Stepwise mutation of an antibody Fv against a Methylobacterium glycoside hydrolase family protein

The target was a glycoside hydrolase family protein from an unclassified Methylobacterium.

Target sequence: MLVKALGEFAGASVEKCITREILDPTYVAFLDLAYNIGSGAFCRSTVVRKFNAGDRRGACDALLLFNKAGGKVIPGLTARRERERALCLKGI

Starting Fv, numbered sequentially along each chain: VH: EVQLVESGGGLVQPGGSLRLSCAASGFTLGKYYMHWVRQAPGKGLEWVAATYSDEGFTTYADSVKGRFTISADTSKNTAYLQMNSLRAEDTAVYYCAREKNKKYDDFAYWGQGTLVTVSS VL: DIQMTQSPSSLSASVGDRVTITCRASQSINSFLAWYQQKPGKAPKLLIYSASKLQSGVPSRFSGSRSGTDFTLTISSLQPEDFATYYCQQSKYWFTFGQGTKVEIK

A model of the two together, with the target as the first chain:
Amino acid sequence: MLVKALGEFAGASVEKCITREILDPTYVAFLDLAYNIGSGAFCRSTVVRKFNAGDRRGACDALLLFNKAGGKVIPGLTARRERERALCLKGI
Amino acid sequence: EVQLVESGGGLVQPGGSLRLSCAASGFTLGKYYMHWVRQAPGKGLEWVAATYSDEGFTTYADSVKGRFTISADTSKNTAYLQMNSLRAEDTAVYYCAREKNKKYDDFAYWGQGTLVTVSS
Amino acid sequence: DIQMTQSPSSLSASVGDRVTITCRASQSINSFLAWYQQKPGKAPKLLIYSASKLQSGVPSRFSGSRSGTDFTLTISSLQPEDFATYYCQQSKYWFTFGQGTKVEIK
């Protein structure tokens, strides 16, 4: 219930700020990031900026920037971002 | 009902200028990508330019970059193509088109086109 | 820069025939591929988007498929109203159209 409700909320916000056609693998990767960092931060991110400008690969690469908590690189976040990038690249 | 109506085509000398208009109805123009696509007589289709005016975004085909400017006036729900330094190879029917929806980029809505002839 | 190569450039077929038109992308474009129909003196009409999805109002005799960088538009049973030129279009790297395939009815 909570995960579905948060996924639905993040999904609506992701679609609001993405202006180019997006395939499911890339969309799921973006949804995962937006769920993690919040829809507002996602929509203002380098990820969205590059995607909307037509740089889909650059957008996927920019996912790797979101690997910190409290100003420190967190290995678990890095690993998650790398998996998201791999998924993202399947939809470009 | 989505409708797009182009105007402003005509005969112009090489090096001259024209401004094309695309009057839109049935939707808010700035919330969708708007495009210009041209077709030289007896030839295929060529994408020319796009704008997403709510975000001030524009992009152009290499063949027109630096000479053409796409813009929009949301108060008139109208897109424009300012064409400068026109060449004979710019002779074409110019179509205004809109993307299918926010999920799909493909051109689902088209005007009937306006003819631009660049001739000495 | 991406090129879209259509074949054949023209064909003639009889009503009821199965017609196949192909389009090859010069590099991977995933499923960012659309098909358009254009009749003389008219604007293009979207038939297929996302390589295989049928646009609303388009007859089900039209279908699209993908194999790698090769894309196919199929008309399962050609009708007299299908006389037209058909264009593919990639949308991964903004937009590029194929050169067109003219379909004539015998």
């Amino acid at each position: 219930m909570l995960v579905k409700a948060l996924g639905e909320f993040a999904g609506a916000s992701v679609e609001k700020c993405i202006t180019r056609e997006i395939l499911d693998p890339t969309y799921v990767a973006f949804l995962d990031l937006a769920y993690n960092i919040g829809s507002g931060a996602f929509c203002r991110s380098t990820v969205v900026r590059k995607f909307n400008a037509g740089d889909r690969r650059g957008a996927c690469d920019a996912l790797l920037l979101f690997n910190k908590a409290g100003g420190k690189v967190i290995p678990g976040l890095t690993a998650r971002r790398e998996r998201e990038r791999a998924l993202c690249l399947k939809g470009i | 009902e989505v409708q797009l109506v182009e105007s402003g085509g005509g005969l112009v000398q090489p090096g001259g200028s024209l401004r094309l208009s695309c009057a839109a109805s049935g939707f808010t123009l700035g919330k969708y990508y708007m495009h210009w696509v041209r077709q030289a007589p007896g030839k295929g289709l060529e994408w020319v330019a796009a704008t997403y005016s709510d975000e001030g975004f524009t992009t152009y085909a290499d063949s027109v970059k630096g000479r053409f400017t796409i813009s929009a006036d949301t108060s008139k729900n109208t897109a424009y193509l300012q064409m400068n330094s026109l060449r004979a190879e710019d002779t074409a029917v110019y179509y205004c088109a809109r993307e299918k929806n926010k999920k799909y980029d493909d051109f689902a809505y088209w005007g009937q086109g306006t003819l631009v002839t660049v001739s000495s | 820069d991406i090129q879209m190569t259509q074949s054949p450039s023209s064909l003639s077929a009889s009503v009821g025939d199965r017609v196949t038109i192909t389009c090859r992308a010069s590099q991977s474009i995933n499923s960012f591929l659309a098909w358009y129909q254009q009749k003389p003196g008219k604007a293009p009409k979207l038939l297929i988007y996302s390589a295989s999805k049928l646009q609303s109002g388009v007859p089900s005799r039209f279908s699209g498929s993908r194999s790698g960088t090769d894309f196919t538009l199929t008309i399962s049973s050609l009708q007299p109203e299908d006389f037209a030129t058909y264009y593919c279009q990639q949308s991964k790297y903004w937009f590029t159209f194929g050169q067109g395939t003219k379909v004539e009815i015998k």

All structures and effects described here were computed by prediction, and none was measured.

Step 1 introduced VL S31R+K92S into the starting design, the initial reference. Ser31 in CDR-L1 had grazed target Leu23, while Lys92 in CDR-L3 had rested against target Ile92 and hydrogen-bonded through its backbone to target Arg56. Predicted binding was superior, and the variant became the reference. Arg31 packed against Leu23, Ser92 kept the backbone bond but left Ile92, and VL Tyr93 reached target Asp55, although VH Tyr104 and VL Ser50 lost contacts with target Glu21. The longer side chain at 31 may have covered Leu23 better, but neither mutation was tested alone.

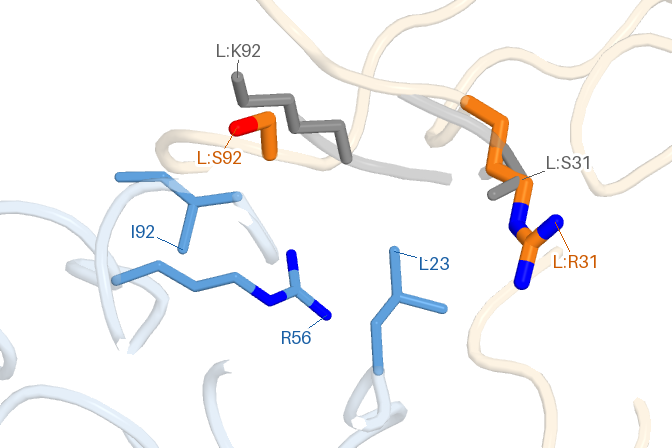
VL S31R+K92S, with old side chains in gray, new ones in orange and target Leu23, Arg56 and Ile92 in blue. Here and below, any dashes link polar atoms that lie close in one sampled model; the discussion ignores those that don't recur across predictions.

Step 2 assessed VL S91D+S92A in CDR-L3. The backbone of Ser91 had hydrogen-bonded to target Arg20 and Arg56, and that of Ser92 to Arg56. The variant was predicted to underperform the reference severely and was dropped. It could not be placed reliably on the target, so its contacts were unknown. Aspartate can pair with arginine, but a charged group may have disturbed a loop that engaged these arginines through its main chain.

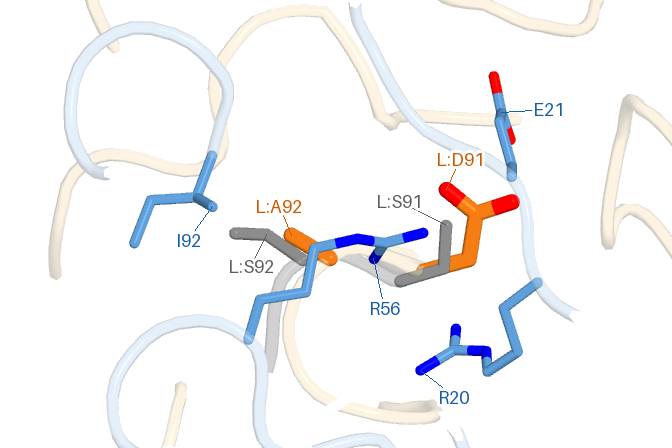
VL S91D+S92A laid onto the reference pose, with target Arg20, Glu21, Arg56 and Ile92.

Step 3 combined VH Y104F + VL S28P. Tyr104 in CDR-H3 had lightly touched target Glu21, and Ser28 in CDR-L1 had brushed target Arg57 and Ile92. The variant showed much poorer predicted binding and was set aside. No dependable complex emerged. Either the missing hydroxyl or the backbone restriction imposed by proline could have altered a loop, but the faint original contacts did not explain the result.

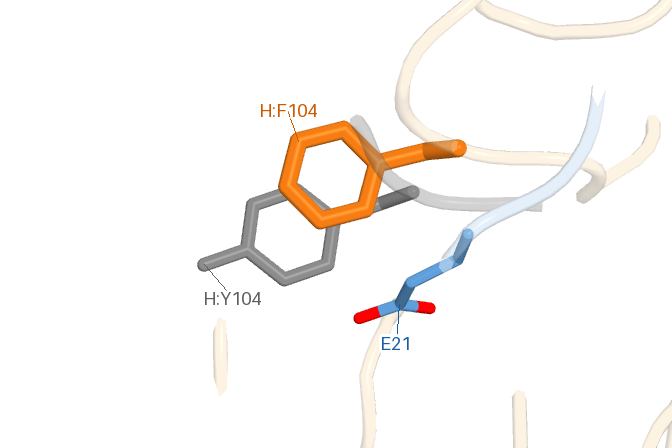
VH Y104F beside target Glu21.

Step 4 tested VH K103N + VL Y93H. Lys103 in CDR-H3 had made marginal contact with target Glu21, and Tyr93 in CDR-L3 had lain against target Asp55. In the model, the pair left the Fv far worse at binding, and the reference stood. The variant's position on the target was uncertain. Removing a positive charge near Glu21 was one plausible cause, inseparable here from the smaller ring at 93.

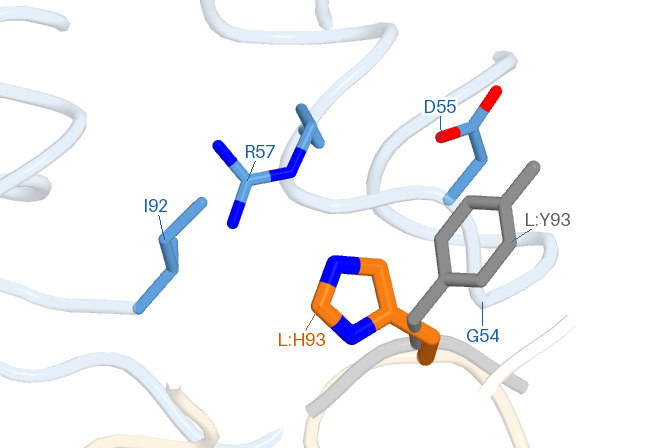
VL Y93H laid onto the reference pose, with target Gly54, Asp55, Arg57 and Ile92.

Step 5 made the single mutation VL F32Y in CDR-L1, where the phenyl ring had nestled among target Glu21, Leu23, Arg56 and Ile92. With tyrosine there, the Fv was expected to underperform the reference, so Phe32 stayed. Tyr32 preserved the packing and added hydrogen bonds to Arg56 and the backbones of Glu21 and Leu23, while VL Trp94 lost contact with target Ala53 and Gly54. The new bonds may not have repaid the cost of stripping water from the hydroxyl.

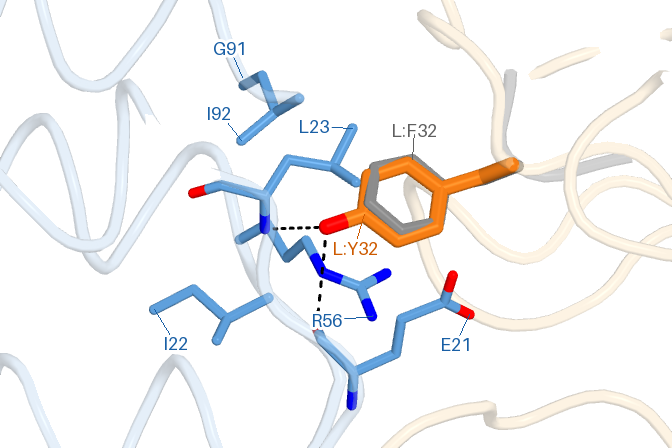
VL F32Y among target Glu21, Leu23, Arg56 and Ile92.

Step 6 paired VH S53P + VL S92Y. Ser53 in CDR-H2 had no consistent target contact, and Ser92 had its backbone bond to target Arg56. Set against the reference, the variant was far inferior in computed binding and was discarded. It had no well-defined binding mode. Proline may have distorted CDR-H2, or tyrosine may have crowded CDR-L3.

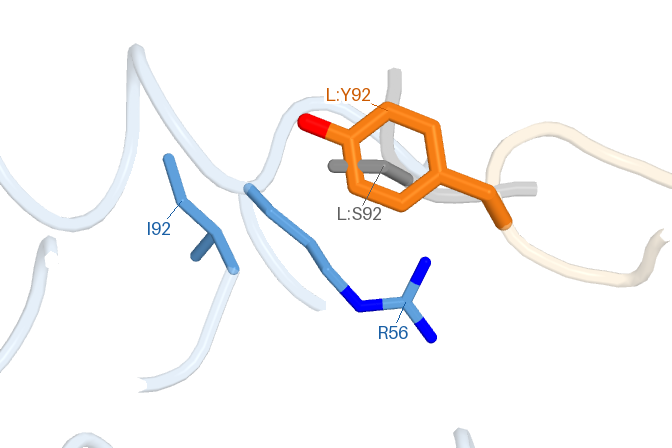
VL S92Y with target Arg56 and Ile92.

Step 7 assessed VH T59M in CDR-H2, where threonine had only just reached target Ala53. The variant was predicted to outperform the reference and replaced it. Met59 lay against target Ala53 and Gly54, although VL Trp94 and Phe95 gave up some packing. A long, flexible, nonpolar side chain probably suited the surface formed by these two small residues.

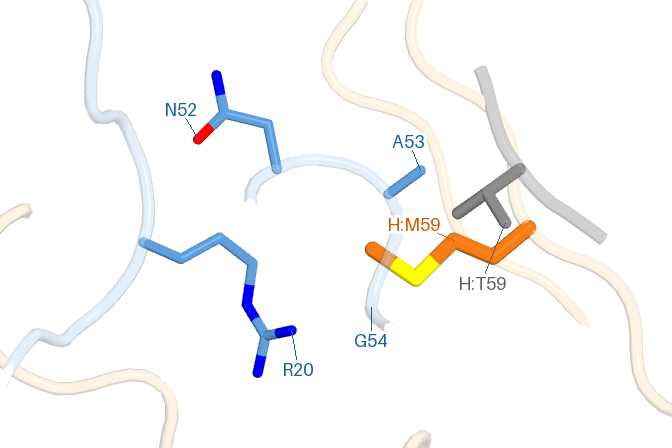
VH T59M with target Arg20, Asn52, Ala53 and Gly54.

Step 8 introduced VL S92N+Y93Q. Ser92 had offered only its backbone bond to target Arg56, and Tyr93 had leaned on target Asp55. The variant showed better predicted binding and was carried forward. Asn92 kept the bond and regained contact with target Ile92. Gln93 hydrogen-bonded to Asp55 and to the backbones of target Arg56 and Arg57, and VL Trp94 gained a bond to the backbone of target Ala53. An amide, which both donates and accepts hydrogen bonds, seemed to suit this polar stretch better than a ring, though either mutation could have contributed.

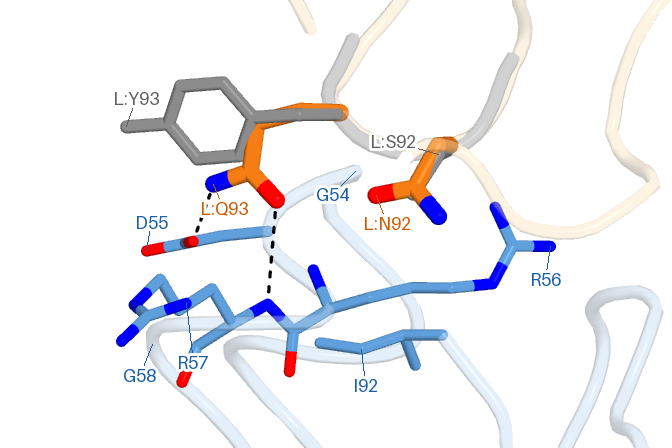
VL S92N+Y93Q with target Asp55, Arg56, Arg57 and Ile92.

Step 9 combined VH F57N + VL F32W. Phe57 in CDR-H2 had contacted target Asn52, and Phe32 had sat against target Glu21, Leu23 and Arg56. The modelled Fv appeared far worse at binding, and neither mutation was kept. Its placement was too uncertain to assign contacts. Tryptophan may have been too large for the site at 32, or asparagine may have removed useful nonpolar surface at 57.

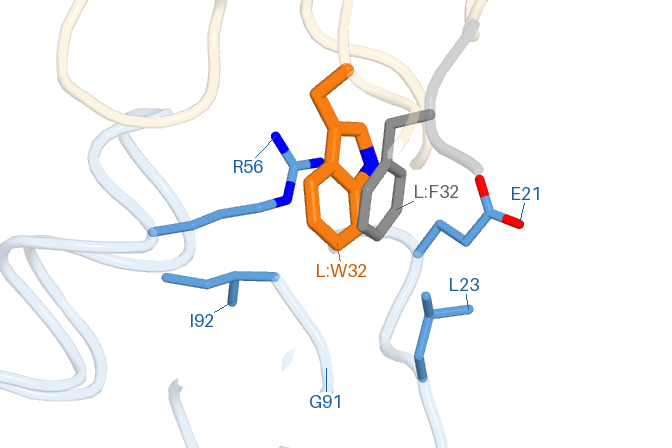
VL F32W among target Glu21, Leu23, Arg56 and Ile92.

Step 10 tested VH F57V + VL R31S, the latter restoring the starting serine. Phe57 had packed against target Asn52, and Arg31 against target Leu23. With both included, the Fv was expected to outbind the reference, and it became the new one. Val57 contacted both Asn52 and target Ala53, and VH Asp105 gained packing with target Arg20, while Ser31 merely skimmed Leu23. The compact valine probably fitted more closely, although it was not tested alone. Arg31 was evidently dispensable in this background.

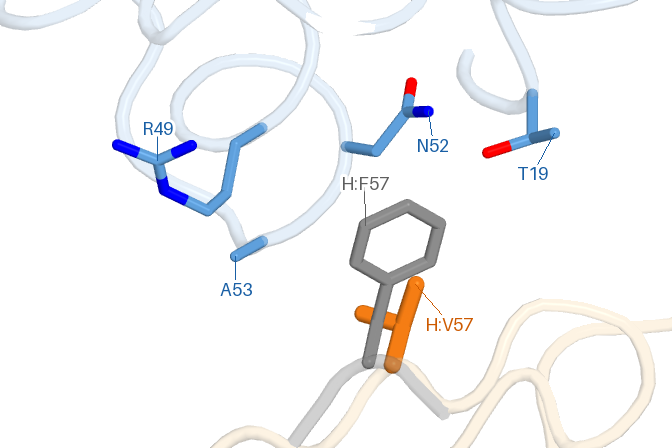
VH F57V with target Thr19, Arg49, Asn52 and Ala53.

Step 11 introduced VL F32D+S91T. Phe32 had covered target Glu21, Leu23 and Arg56, and the Ser91 backbone had bonded to target Arg20 and Arg56. Predicted binding was far inferior to that of the reference, which was retained. No trustworthy arrangement was obtained. Aspartate would remove the aromatic packing and put a negative charge near Glu21, while the branched threonine might have strained CDR-L3.

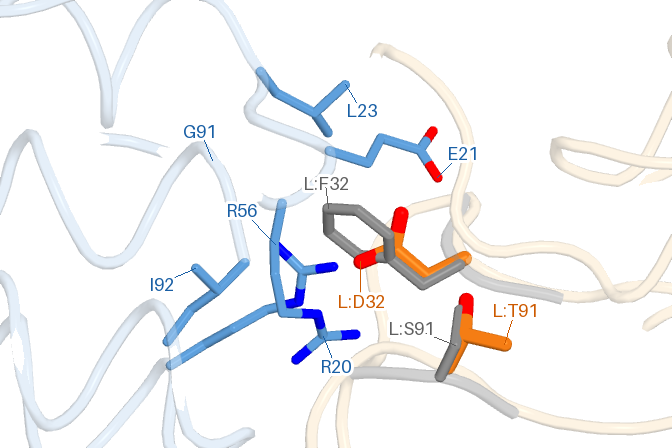
VL F32D+S91T laid onto the reference pose, with target Arg20, Glu21, Leu23 and Arg56.

Step 12 assessed VH K103H + VL F95Y. Lys103 had grazed target Glu21, and Phe95 in CDR-L3 had scarcely reached target Arg20. The variant was predicted to fall far short of the reference and was dropped. His103 remained marginal and Tyr95 hydrogen-bonded to Arg20, but VH Asp105 lost its backbone bond to Glu21 and VL Gln93 its packing with target Arg57. These losses, or that of the lysine charge, may have outweighed the added bond.

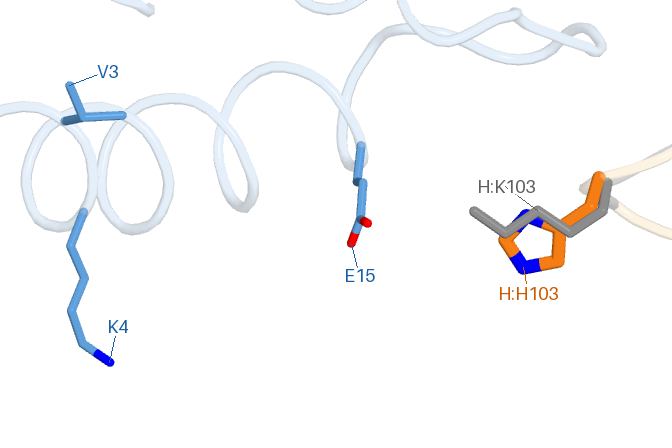
VH K103H with target Val3, Lys4 and Glu15.

Step 13 reversed a charge with VH K103D, again replacing the lysine at the fringe of target Glu21. The variant showed much poorer modelled binding and was not kept. Asp103 made no lasting contact, the Fv shifted, and packing was lost at target Arg20, Ala53 and Asp55. Repulsion was a likely cause, since VH Asp105 and Asp106 already lay near Glu21.

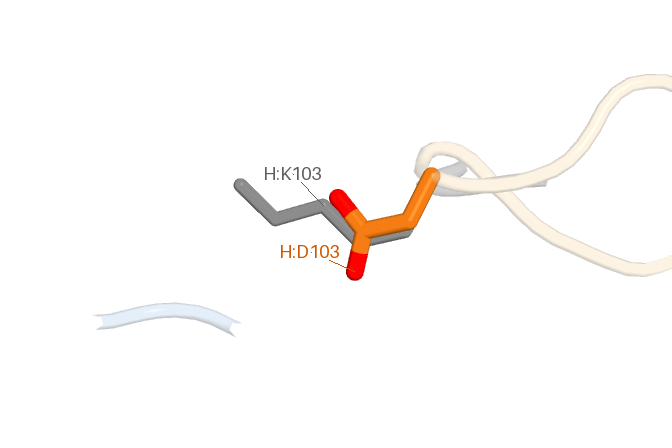
VH K103D with the reference laid onto the variant's pose and no target residue close enough to draw.

Step 14 tested VL F32Y+Q93N. Phe32 had rested on target Glu21, Leu23 and Arg56, and Gln93 had bonded along target Asp55 to Arg57. In the model, the pair left the Fv worse at binding, and the reference stood. Tyr32 again added hydrogen bonds, while the shorter Asn93 kept the bonds of glutamine but no longer packed against Arg57. In light of step 5, the hydroxyl probably accounted for some of the decline.

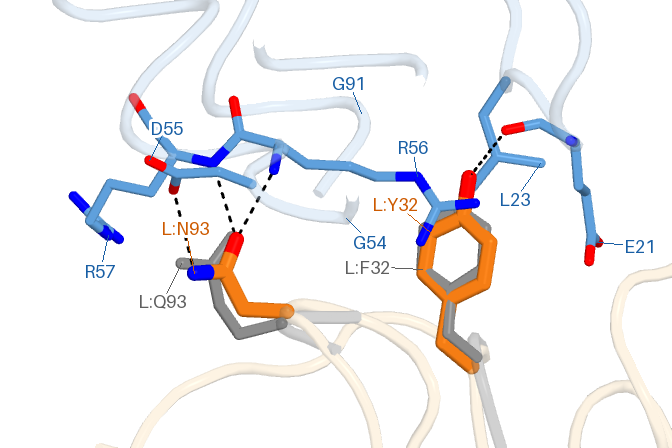
VL F32Y+Q93N with target Glu21, Leu23, Asp55, Arg56 and Arg57.

Step 15 examined VH K103H alone, where lysine had only brushed target Glu21. With this mutation, the Fv was expected to underperform the reference by a wide margin, so lysine stayed. His103 touched Glu21 just as lightly and VL Phe32 gained contact with target Ile92, so contacts did not explain the loss. Histidine thus sufficed for a drop like that in step 12. Because asparagine, aspartate and largely neutral histidine all lack the positive charge of lysine, Lys103 may have offset the acidic cluster around Glu21.

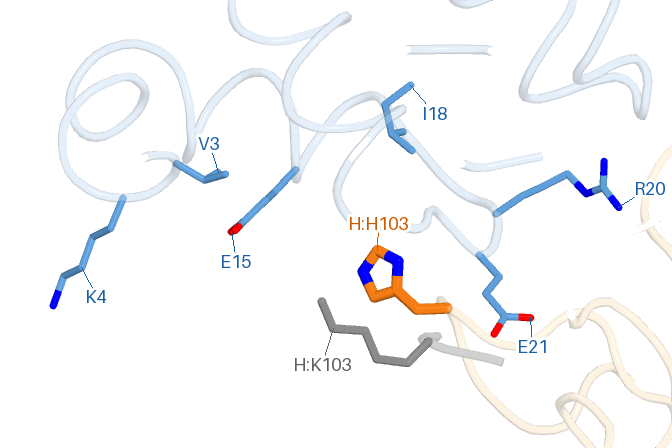
VH K103H with target Glu15, Ile18, Arg20 and Glu21.

The best design was that of step 10, which differed from the start by VH F57V+T59M and VL K92N+Y93Q. It was predicted to bind far better than the starting Fv, with a confidently modelled interface.

Final Fv: VH: EVQLVESGGGLVQPGGSLRLSCAASGFTLGKYYMHWVRQAPGKGLEWVAATYSDEGVTMYADSVKGRFTISADTSKNTAYLQMNSLRAEDTAVYYCAREKNKKYDDFAYWGQGTLVTVSS VL: DIQMTQSPSSLSASVGDRVTITCRASQSINSFLAWYQQKPGKAPKLLIYSASKLQSGVPSRFSGSRSGTDFTLTISSLQPEDFATYYCQQSNQWFTFGQGTKVEIK

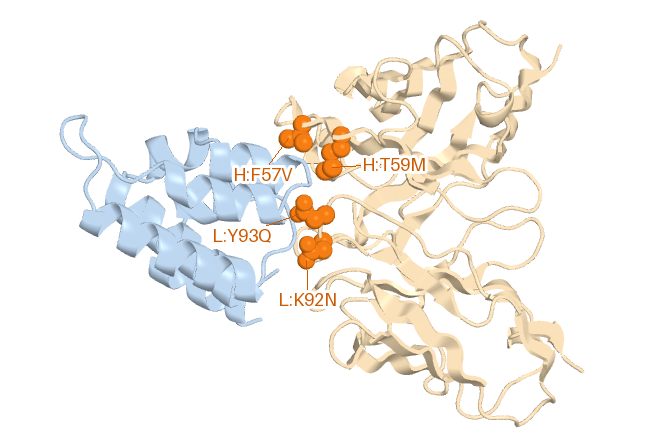
The final complex, with the target in pale blue, the Fv in pale orange and side chains that differ from the start as orange spheres.

Overall, the predictions favored keeping the original core: VH Tyr33 and Tyr52 on target Thr19, VH Asp105 in salt bridges with target Arg20 and Arg56, the VL Ser91 backbone bonded to the same arginines, and VL Phe32 against target Glu21, Leu23 and Arg56. Around it, they favored aliphatic side chains at VH 57 and 59 over target Asn52 to Gly54, and amides at VL 92 and 93, with glutamine reaching along target Asp55 to Arg57. They disfavored replacing the positively charged VH Lys103, despite its scant contact, and adding a hydroxyl at VL 32, despite the extra hydrogen bonds. On the weaker evidence of paired mutations, they also disfavored tryptophan or aspartate at VL 32, substitution of VL Ser91, tyrosine at VL 92, and proline at VH 53 or VL 28.